Scientist: Which surface of the target does this minibinder cover?

Colleague: It lies across a set of strands, a neighboring loop and part of a helical region on a TNase-like domain-containing protein from Chloroflexota. All the structures and binding effects here are computed, not measured.

Scientist: The target sequence is: MYTYKASVIRVVDGDTVYVDVDLGFYLRQVMKLRLKGINTPEIRGPERPEGLKAKQFVEKTLAQCPAVVVKTDKIGKYGRYVAEVWYLPGSDDPQAILTQGQNLNQVLLEQGLARPLD

The starting binder, 91 residues long, is: SRAARRNIIYKLLIKVGDKMDEAKSPADQKKIFEDLEAVKNPLAKELAEALKPIEKKVEDALKALGGDVSKLDYDAIEEGLVAIAEKVANQ

A model of the two together, with the target as the first chain:
């Protein structure tokens, strides 16, 4: 399991986010995150109204966050990372985010904006 | 500042991406890049210039697809947009 401090680049939909990860040693990497264990409605096609609700919730939530903490099982070269995203509005401190923050994956389930995968 | 530059570039990227999500025609797609270039902020012009290869790829794809925007490879376009915006944002 790998833990990264990141900043949000773009929310594609409710379960897909691009982030800019600080890898240390003057290295940065863009990661496409797929939120682990959940599914949000698609923003293209008949589910669009519900998909936009989930997308807008994630956008508004993460707009308050100068940083997020990303937990993934892989250091991938596949372009997509299955991940949990932790946030604490107003904080860029990874330790505070992990100990006092919220798991976005779980929050989306609790808000009824996502359903569990499988 | 670098933080201000990144904020502006990523906000512009979000607008481009959202307009691509809403576009219903080749004209809508072309207007996205024209509107970006017309923004008075110099960073928008920088981003528009950097995105010219993506604009070209979208134009060529639409010609091959008979103008059917629903058949564009949006995953590949998003990857290209984000990669270029990240480079511009961090210059």
């Amino acid at each position: 399991m790998y833990t990264y401090k990141a900043s949000v680049i773009r929310v594609v939909d409710g379960d897909t986010v691009y982030v800019d990860v600080d890898l240390g040693f003057y290295l940065r990497q863009v990661m496409k995150l797929r939120l682990k264990g959940i599914n949000t409605p698609e923003i293209r096609g008949p589910e669009r109204p519900e998909g936009l609700k989930a997308k807008q919730f994630v956008e508004k939530t993460l707009a308050q966050c100068p940083a997020v903490v990303v937990k993934t099982d892989k250091i991938g070269k596949y372009g997509r990372y299955v991940a949990e995203v932790w946030y604490l509005p107003g904080s860029d401190d990874p330790q505070a985010i992990l100990t006092q923050g919220q798991n976005l994956n779980q929050v989306l389930l609790e808000q009824g904006l996502a359903r569990p995968l499988d | 500042s670098r933080a201000a530059r990144r904020n502006i570039i990523y906000k512009l990227l979000i607008k481009v991406g959202d307009k691509m999500d809403e576009a219903k025609s080749p004209a809508d797609q072309k207007k996205i890049f024209e509107d970006l270039e017309a923004v008075k902020n110099p960073l928008a012009k920088e981003l528009a210039e950097a995105l010219k290869p993506i604009e070209k790829k979208v134009e060529d794809a639409l010609k091959a697809l008979g103008g059917d925007v629903s058949k564009l490879d949006y995953d590949a376009i998003e990857e290209g947009l984000v990669a270029i915006a990240e480079k511009v944002a961090n210059q």

The first mutant is E79D, in binder helix 4. What does the glutamate touch, and how does the replacement fare?

Colleague: The starting design has no reliable placement on the target, so its contacts are unknown. The mutant ranks far higher and becomes the working design. D79 forms a salt bridge with target K32 and hydrogen-bonds to target Y18 through both side chain and backbone. Aspartate is one methylene shorter than glutamate, which probably puts the same charge at a more suitable distance.

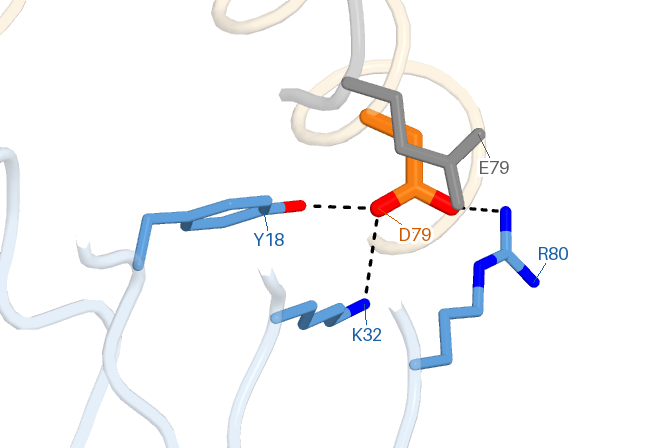
E79D near target Y18, K32 and R80, with the old side chain gray, the new one orange and target residues blue. Dashes in these pictures mark polar contacts in a single prediction; only those that persist from model to model count as bonds in the text.

Scientist: Next door, binder E78 forms a salt bridge with target R10 and rests against target Y18. What does E78L do?

Colleague: It brings a large predicted loss. Leucine packs against target R10, V12 and Y18, and binder E86 gains a hydrogen bond to the backbone of target V30, but this apparently cannot replace the charge pair. Binder D18 also loses its bridge to target K55, and binder D79 its backbone bond to Y18.

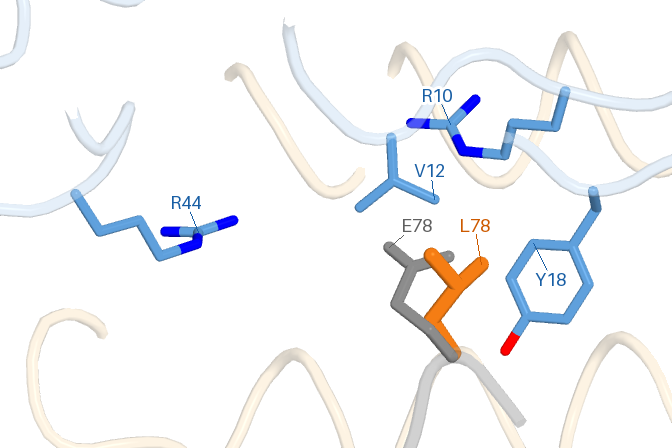
E78L with target R10, V12, Y18 and R44.

Scientist: And D79S, at the aspartate that bonds to target Y18 and K32?

Colleague: The calculation strongly disfavors it. Serine only grazes Y18. It has no charge to offer K32, and its hydroxyl probably sits too close to the helix to reproduce the aspartate's bonding.

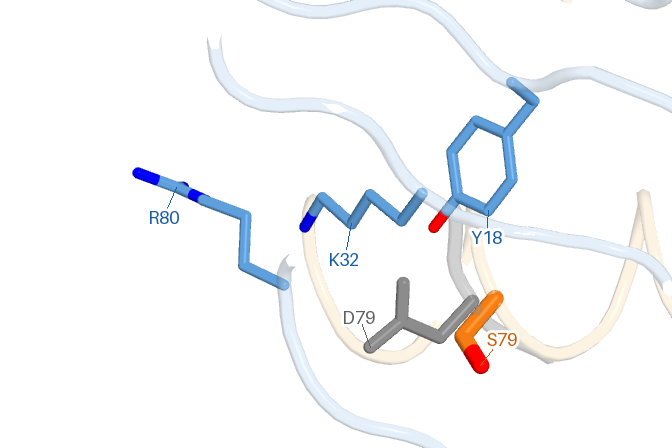
D79S beside target Y18, K32 and R80.

Scientist: In binder helix 1, G17 makes only faint contact with target R10. How does G17I compare?

Colleague: It ranks far lower, and the binder can no longer be placed with confidence. Glycine lets a helix approach another surface closely, so a branched side chain may simply not fit, though there are no contacts to confirm that.

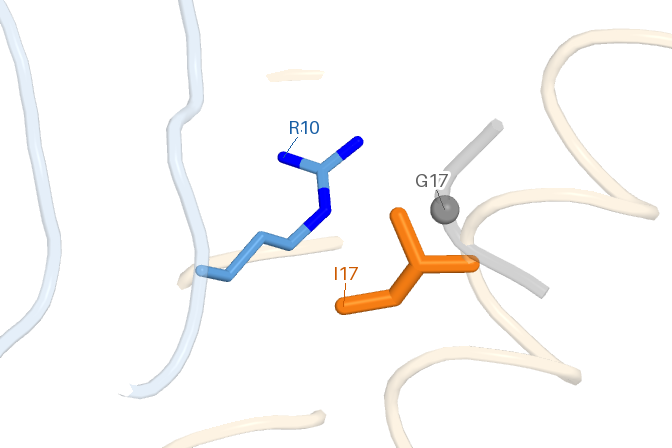
G17I next to target R10.

Scientist: Back at binder E78, with its bridge to target R10 and its packing against target Y18, what about E78Y?

Colleague: That is a large predicted loss, with no dependable model of the complex. Tyrosine and leucine differ in shape but both remove the negative charge, which suggests that pairing with R10 is the glutamate's main contribution.

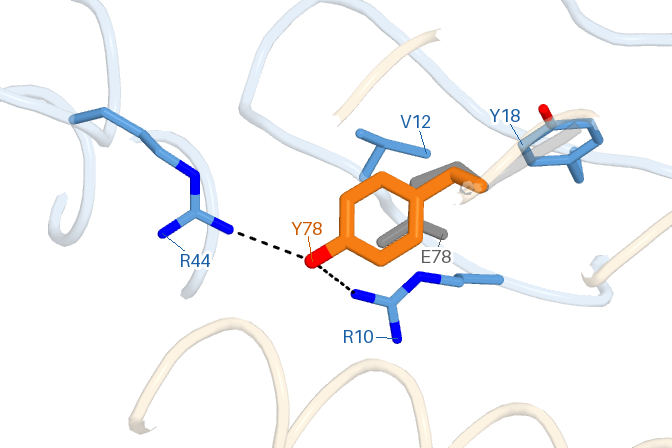
E78Y among target R10, V12, Y18 and R44.

Scientist: Binder V82, in helix 4, sits against target Y18. What happens with V82F?

Colleague: The mutant falls far below the working design, and its position on the target is uncertain. Aromatic rings can pack well together, but a phenylalanine ring may need more room than this site provides.

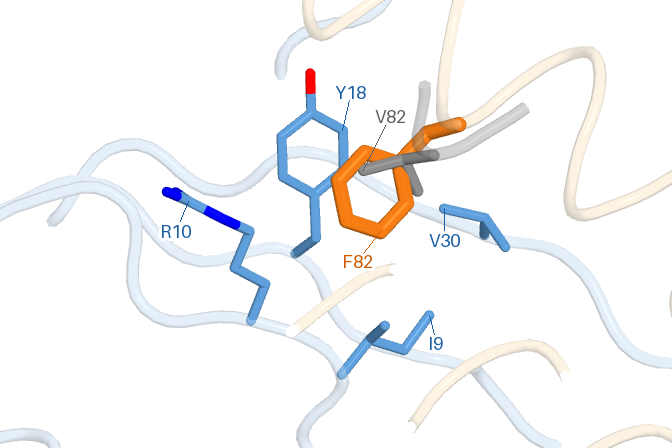
V82F with target I9, R10, Y18 and V30.

Scientist: Binder R6, in helix 1, lies close to another positive residue, target R28. How does R6Y fare?

Colleague: It is disfavored by the calculation. The tyrosine merely brushes target S7 and D20. Removing a like-charge pair might be expected to help, so the contacts don't explain this result.

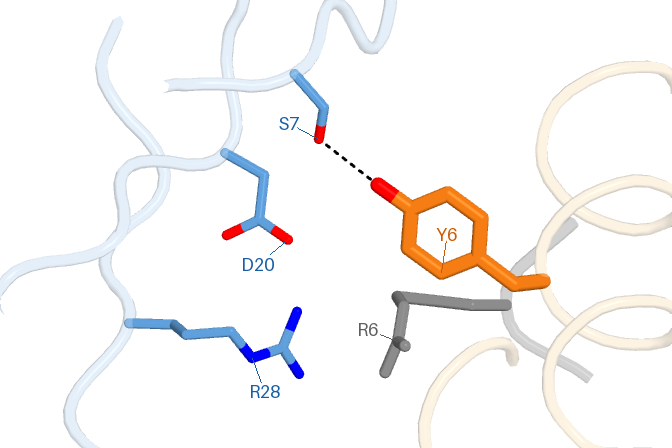
R6Y near target S7, D20 and R28.

Scientist: A turn along that helix, binder Y10 leans on target I9. What does Y10L give?

Colleague: A large predicted loss. Leucine makes only glancing contact with target I9, D20 and V30. New packing appears between binder R6, I14 and V82 and target R28, I9 and V30 respectively, while binder D18 loses its bridge to target K55. The ring may act as a support that sets how the helix lies.

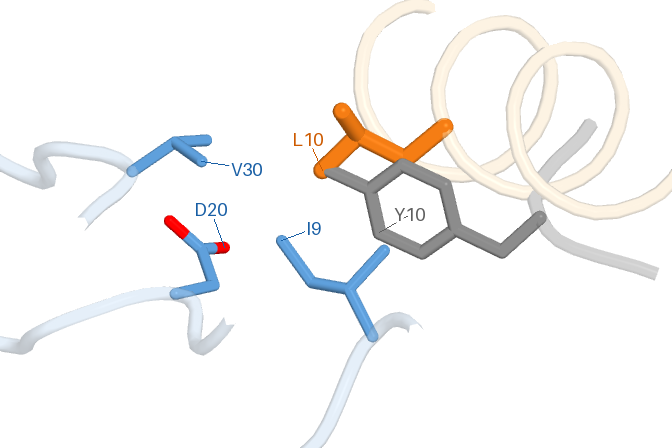
Y10L beside target I9, D20 and V30.

Scientist: Binder D18 itself, in helix 1, bridges to target R10 and K55, with the negative target E59 nearby. What about D18E?

Colleague: It ranks much lower. Glutamate hardly contacts R10 and keeps neither bridge, and binder E78 comes away from target Y18. Since the charge is unchanged, the extra length probably carries the carboxylate out of position.

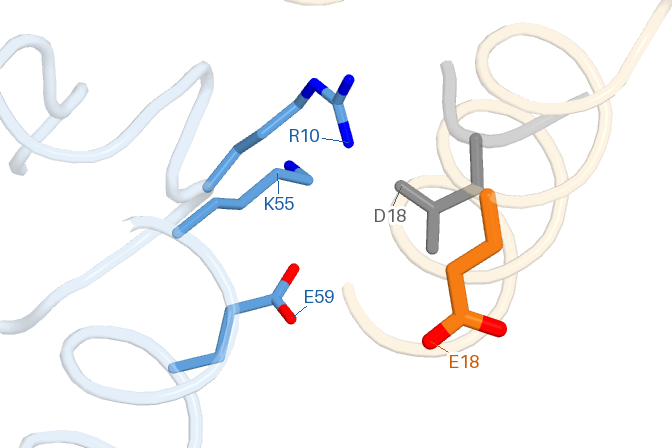
D18E with target R10, K55 and E59.

Scientist: In helix 4, binder Y74 lies against R44 in the target's loop. How does Y74S come out?

Colleague: It is heavily disfavored, and no trustworthy arrangement of the complex emerges. Arginine offers a long surface to pack against, and serine is probably too short to reach it.

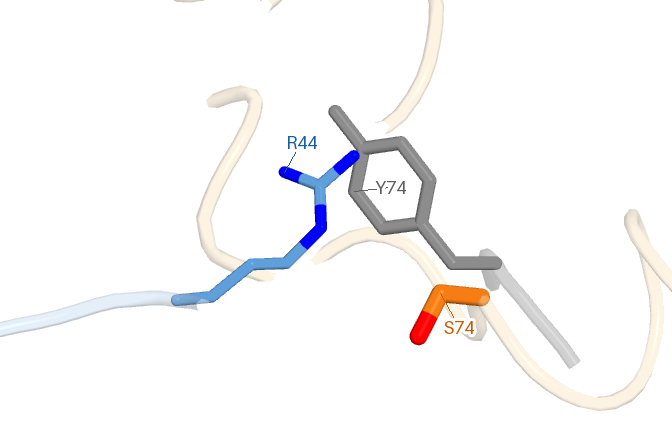
Y74S next to target R44.

Scientist: The working design still has D79 bonded to target Y18 and K32. What does D79Q do?

Colleague: The predicted loss is large. Glutamine only skims Y18, although binder E78 gains packing against target R10. With glutamate, serine and glutamine all far behind aspartate, this position seems to need short reach and negative charge together.

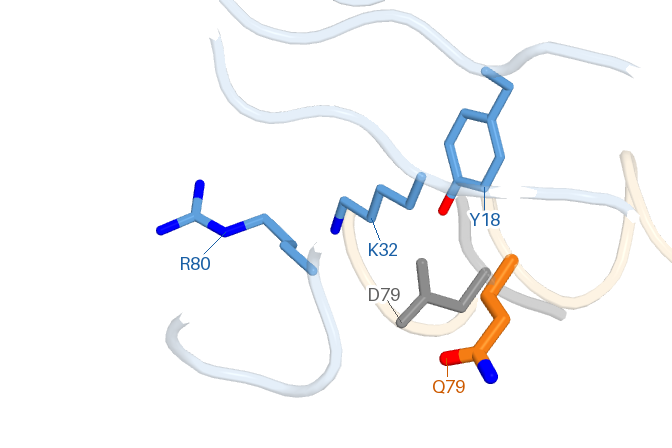
D79Q near target Y18, K32 and R80.

Scientist: Binder R2, early in helix 1, has no consistent contact with the target. And R2K?

Colleague: The ranking is essentially unchanged, so the working design keeps arginine. Lysine finds no lasting partner either, as seems reasonable for a swap of positive residues away from the interface.

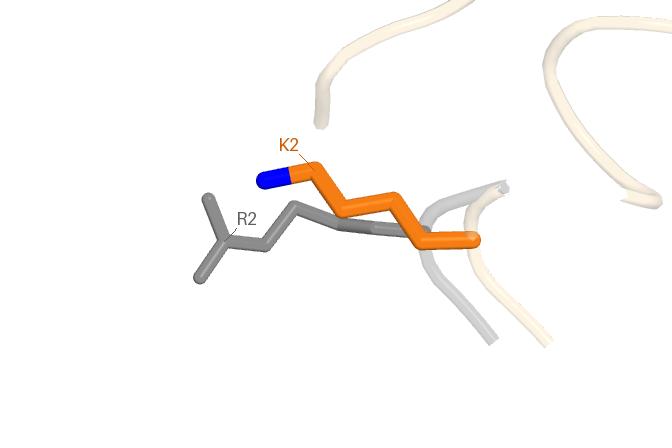
R2K, with no target residue close enough to be drawn.

Scientist: Returning to binder V82, against target Y18, how does V82E compare?

Colleague: It ranks far lower, without a reliable docking arrangement. Glutamate is longer than valine and costly to shield from water. Taken with the phenylalanine result, that suggests a site suited to a compact nonpolar side chain.

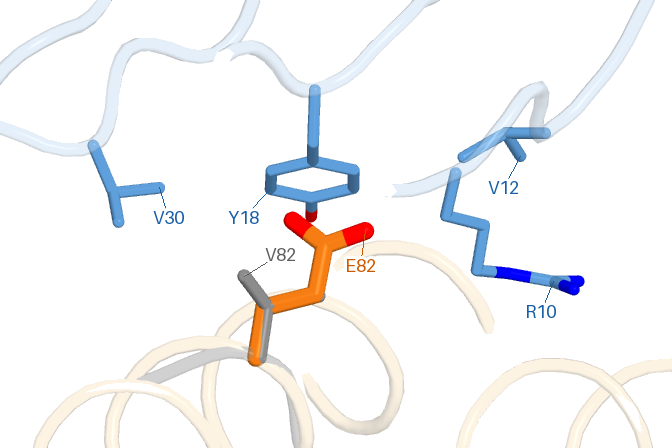
V82E laid onto the earlier design's pose, with target R10, V12, Y18 and V30.

Scientist: Farther along helix 4, binder E86 rests on target V30. What is the effect of E86Q?

Colleague: A predicted gain, and it joins E79D in the working design. Glutamine keeps the contact with V30, and binder V82 now packs there too. A neutral amide of similar size is probably easier to accommodate beside a hydrophobic residue than a charged carboxylate.

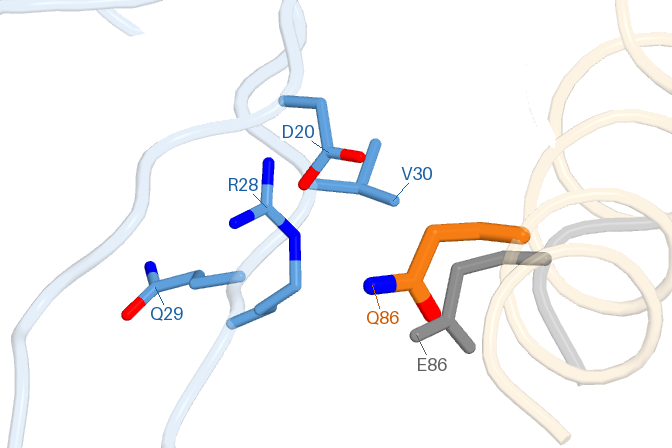
E86Q with target D20, R28, Q29 and V30.

Scientist: On that background, what about Y74K, replacing the ring that lies against target R44?

Colleague: It ranks about level, so tyrosine stays. Lysine still packs against R44 despite their like charges, and binder D75 switches its salt bridge from target K32 to R44. Binder Y10 gains packing with target D20, and binder I14 with target R10. Set beside serine, this suggests that reach matters more here than an aromatic ring.

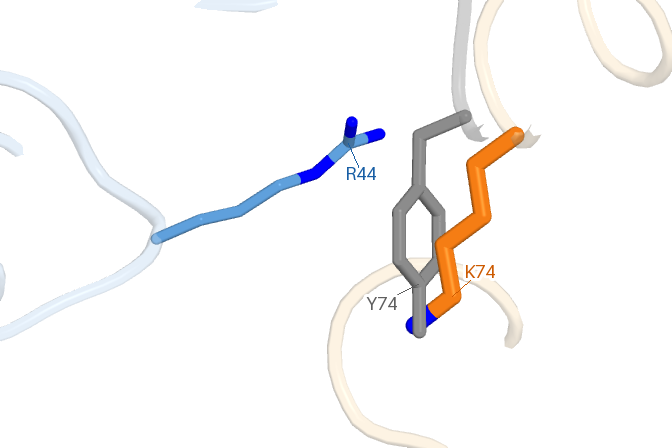
Y74K beside target R44.

Scientist: Binder D21, in helix 1, forms salt bridges with target R10, R44 and K55. How does D21T fare?

Colleague: It is favored by the calculation and is carried into the working design. Threonine gives up those bridges, packs against target I43 and makes a backbone hydrogen bond to target R48. Its methyl group may suit the isoleucine, and the old bridges may have added little, since binder D18 already pairs with R10 and K55.

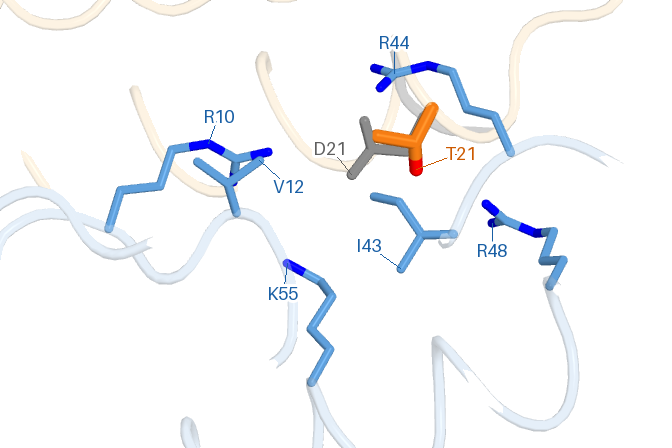
D21T among target R10, V12, I43, R44, R48 and K55.

Scientist: In the same helix, binder I14 makes a backbone hydrogen bond to target R10. What does I14L do?

Colleague: That mutant ranks far lower. Leucine has only marginal contact with target R10 and E59, and the hydrogen bond is gone. Binder T21 leaves target I43, and binder D75 loses its bridge to target K32, although binder Y10, E78 and Q86 gain packing with target D20, R10 and I9 respectively. Moving the side chain's branch point may shift how the whole binder sits.

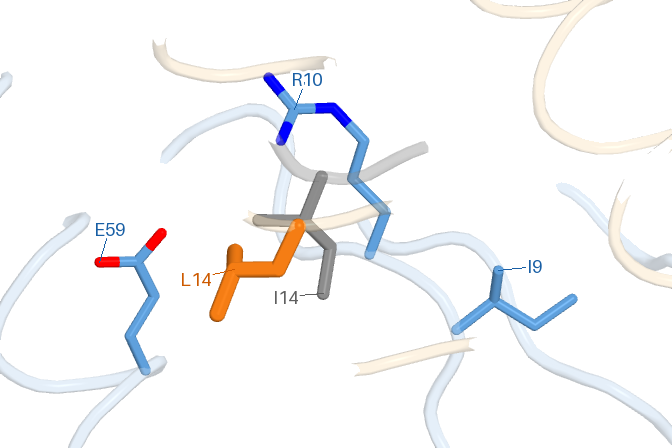
I14L near target I9, R10 and E59.

Scientist: Binder V82 now nestles among target I9, Y18 and V30. What does V82F give in this setting?

Colleague: A large predicted loss again, with no convincing placement of the binder. The replacements at binder positions 21 and 86 apparently make no room for the ring.

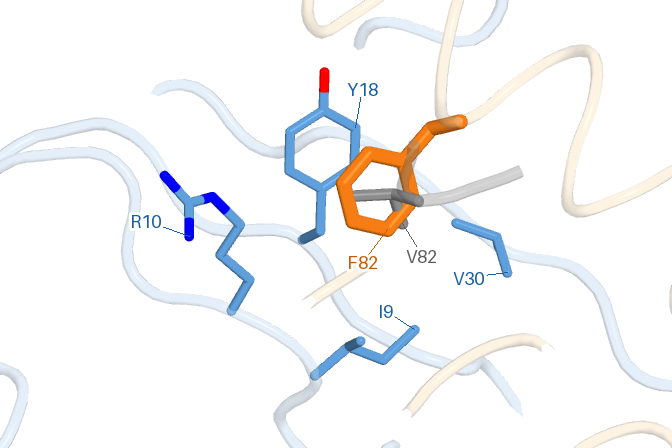
V82F in the updated working design, with target I9, R10, Y18 and V30.

Scientist: Which design ranks highest overall?

Colleague: The one carrying D21T/E79D/E86Q. It ranks far above the start, and its interface is predicted with confidence. Its sequence is: SRAARRNIIYKLLIKVGDKMTEAKSPADQKKIFEDLEAVKNPLAKELAEALKPIEKKVEDALKALGGDVSKLDYDAIEDGLVAIAQKVANQ

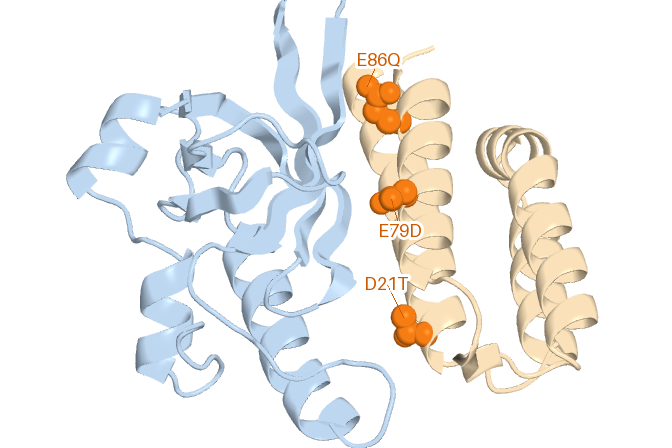
The whole final complex, with the target pale blue, the binder pale orange and the D21T/E79D/E86Q side chains as orange spheres.

Scientist: So what does this target want from a binder?

Colleague: The predictions favor precisely placed acids around a compact hydrophobic contact, presented by binder helices 1 and 4. Binder D18 pairs with target R10 and K55, binder E78 with target R10, and binder D79 with target K32 while hydrogen-bonding to target Y18. Length counts as well as charge, since aspartate ranks far above glutamate at both 18 and 79.

For packing, they favor valine at binder position 82 against target I9, Y18 and V30, and tyrosine at binder position 10 against I9. Close to target R10, they prefer the binder's I14 and G17, and beside target R44, a long side chain such as tyrosine or lysine at binder position 74. Acids are not preferred everywhere: neutral T21 and Q86 on the binder rank higher next to the target's hydrophobic I43 and V30.

The binder changes that the predictions argue against are added bulk at 17 or 82, charge at 82, loss of the acid at 78 or 79, a very short side chain at 74, leucine at 10 or 14, and tyrosine in place of R6.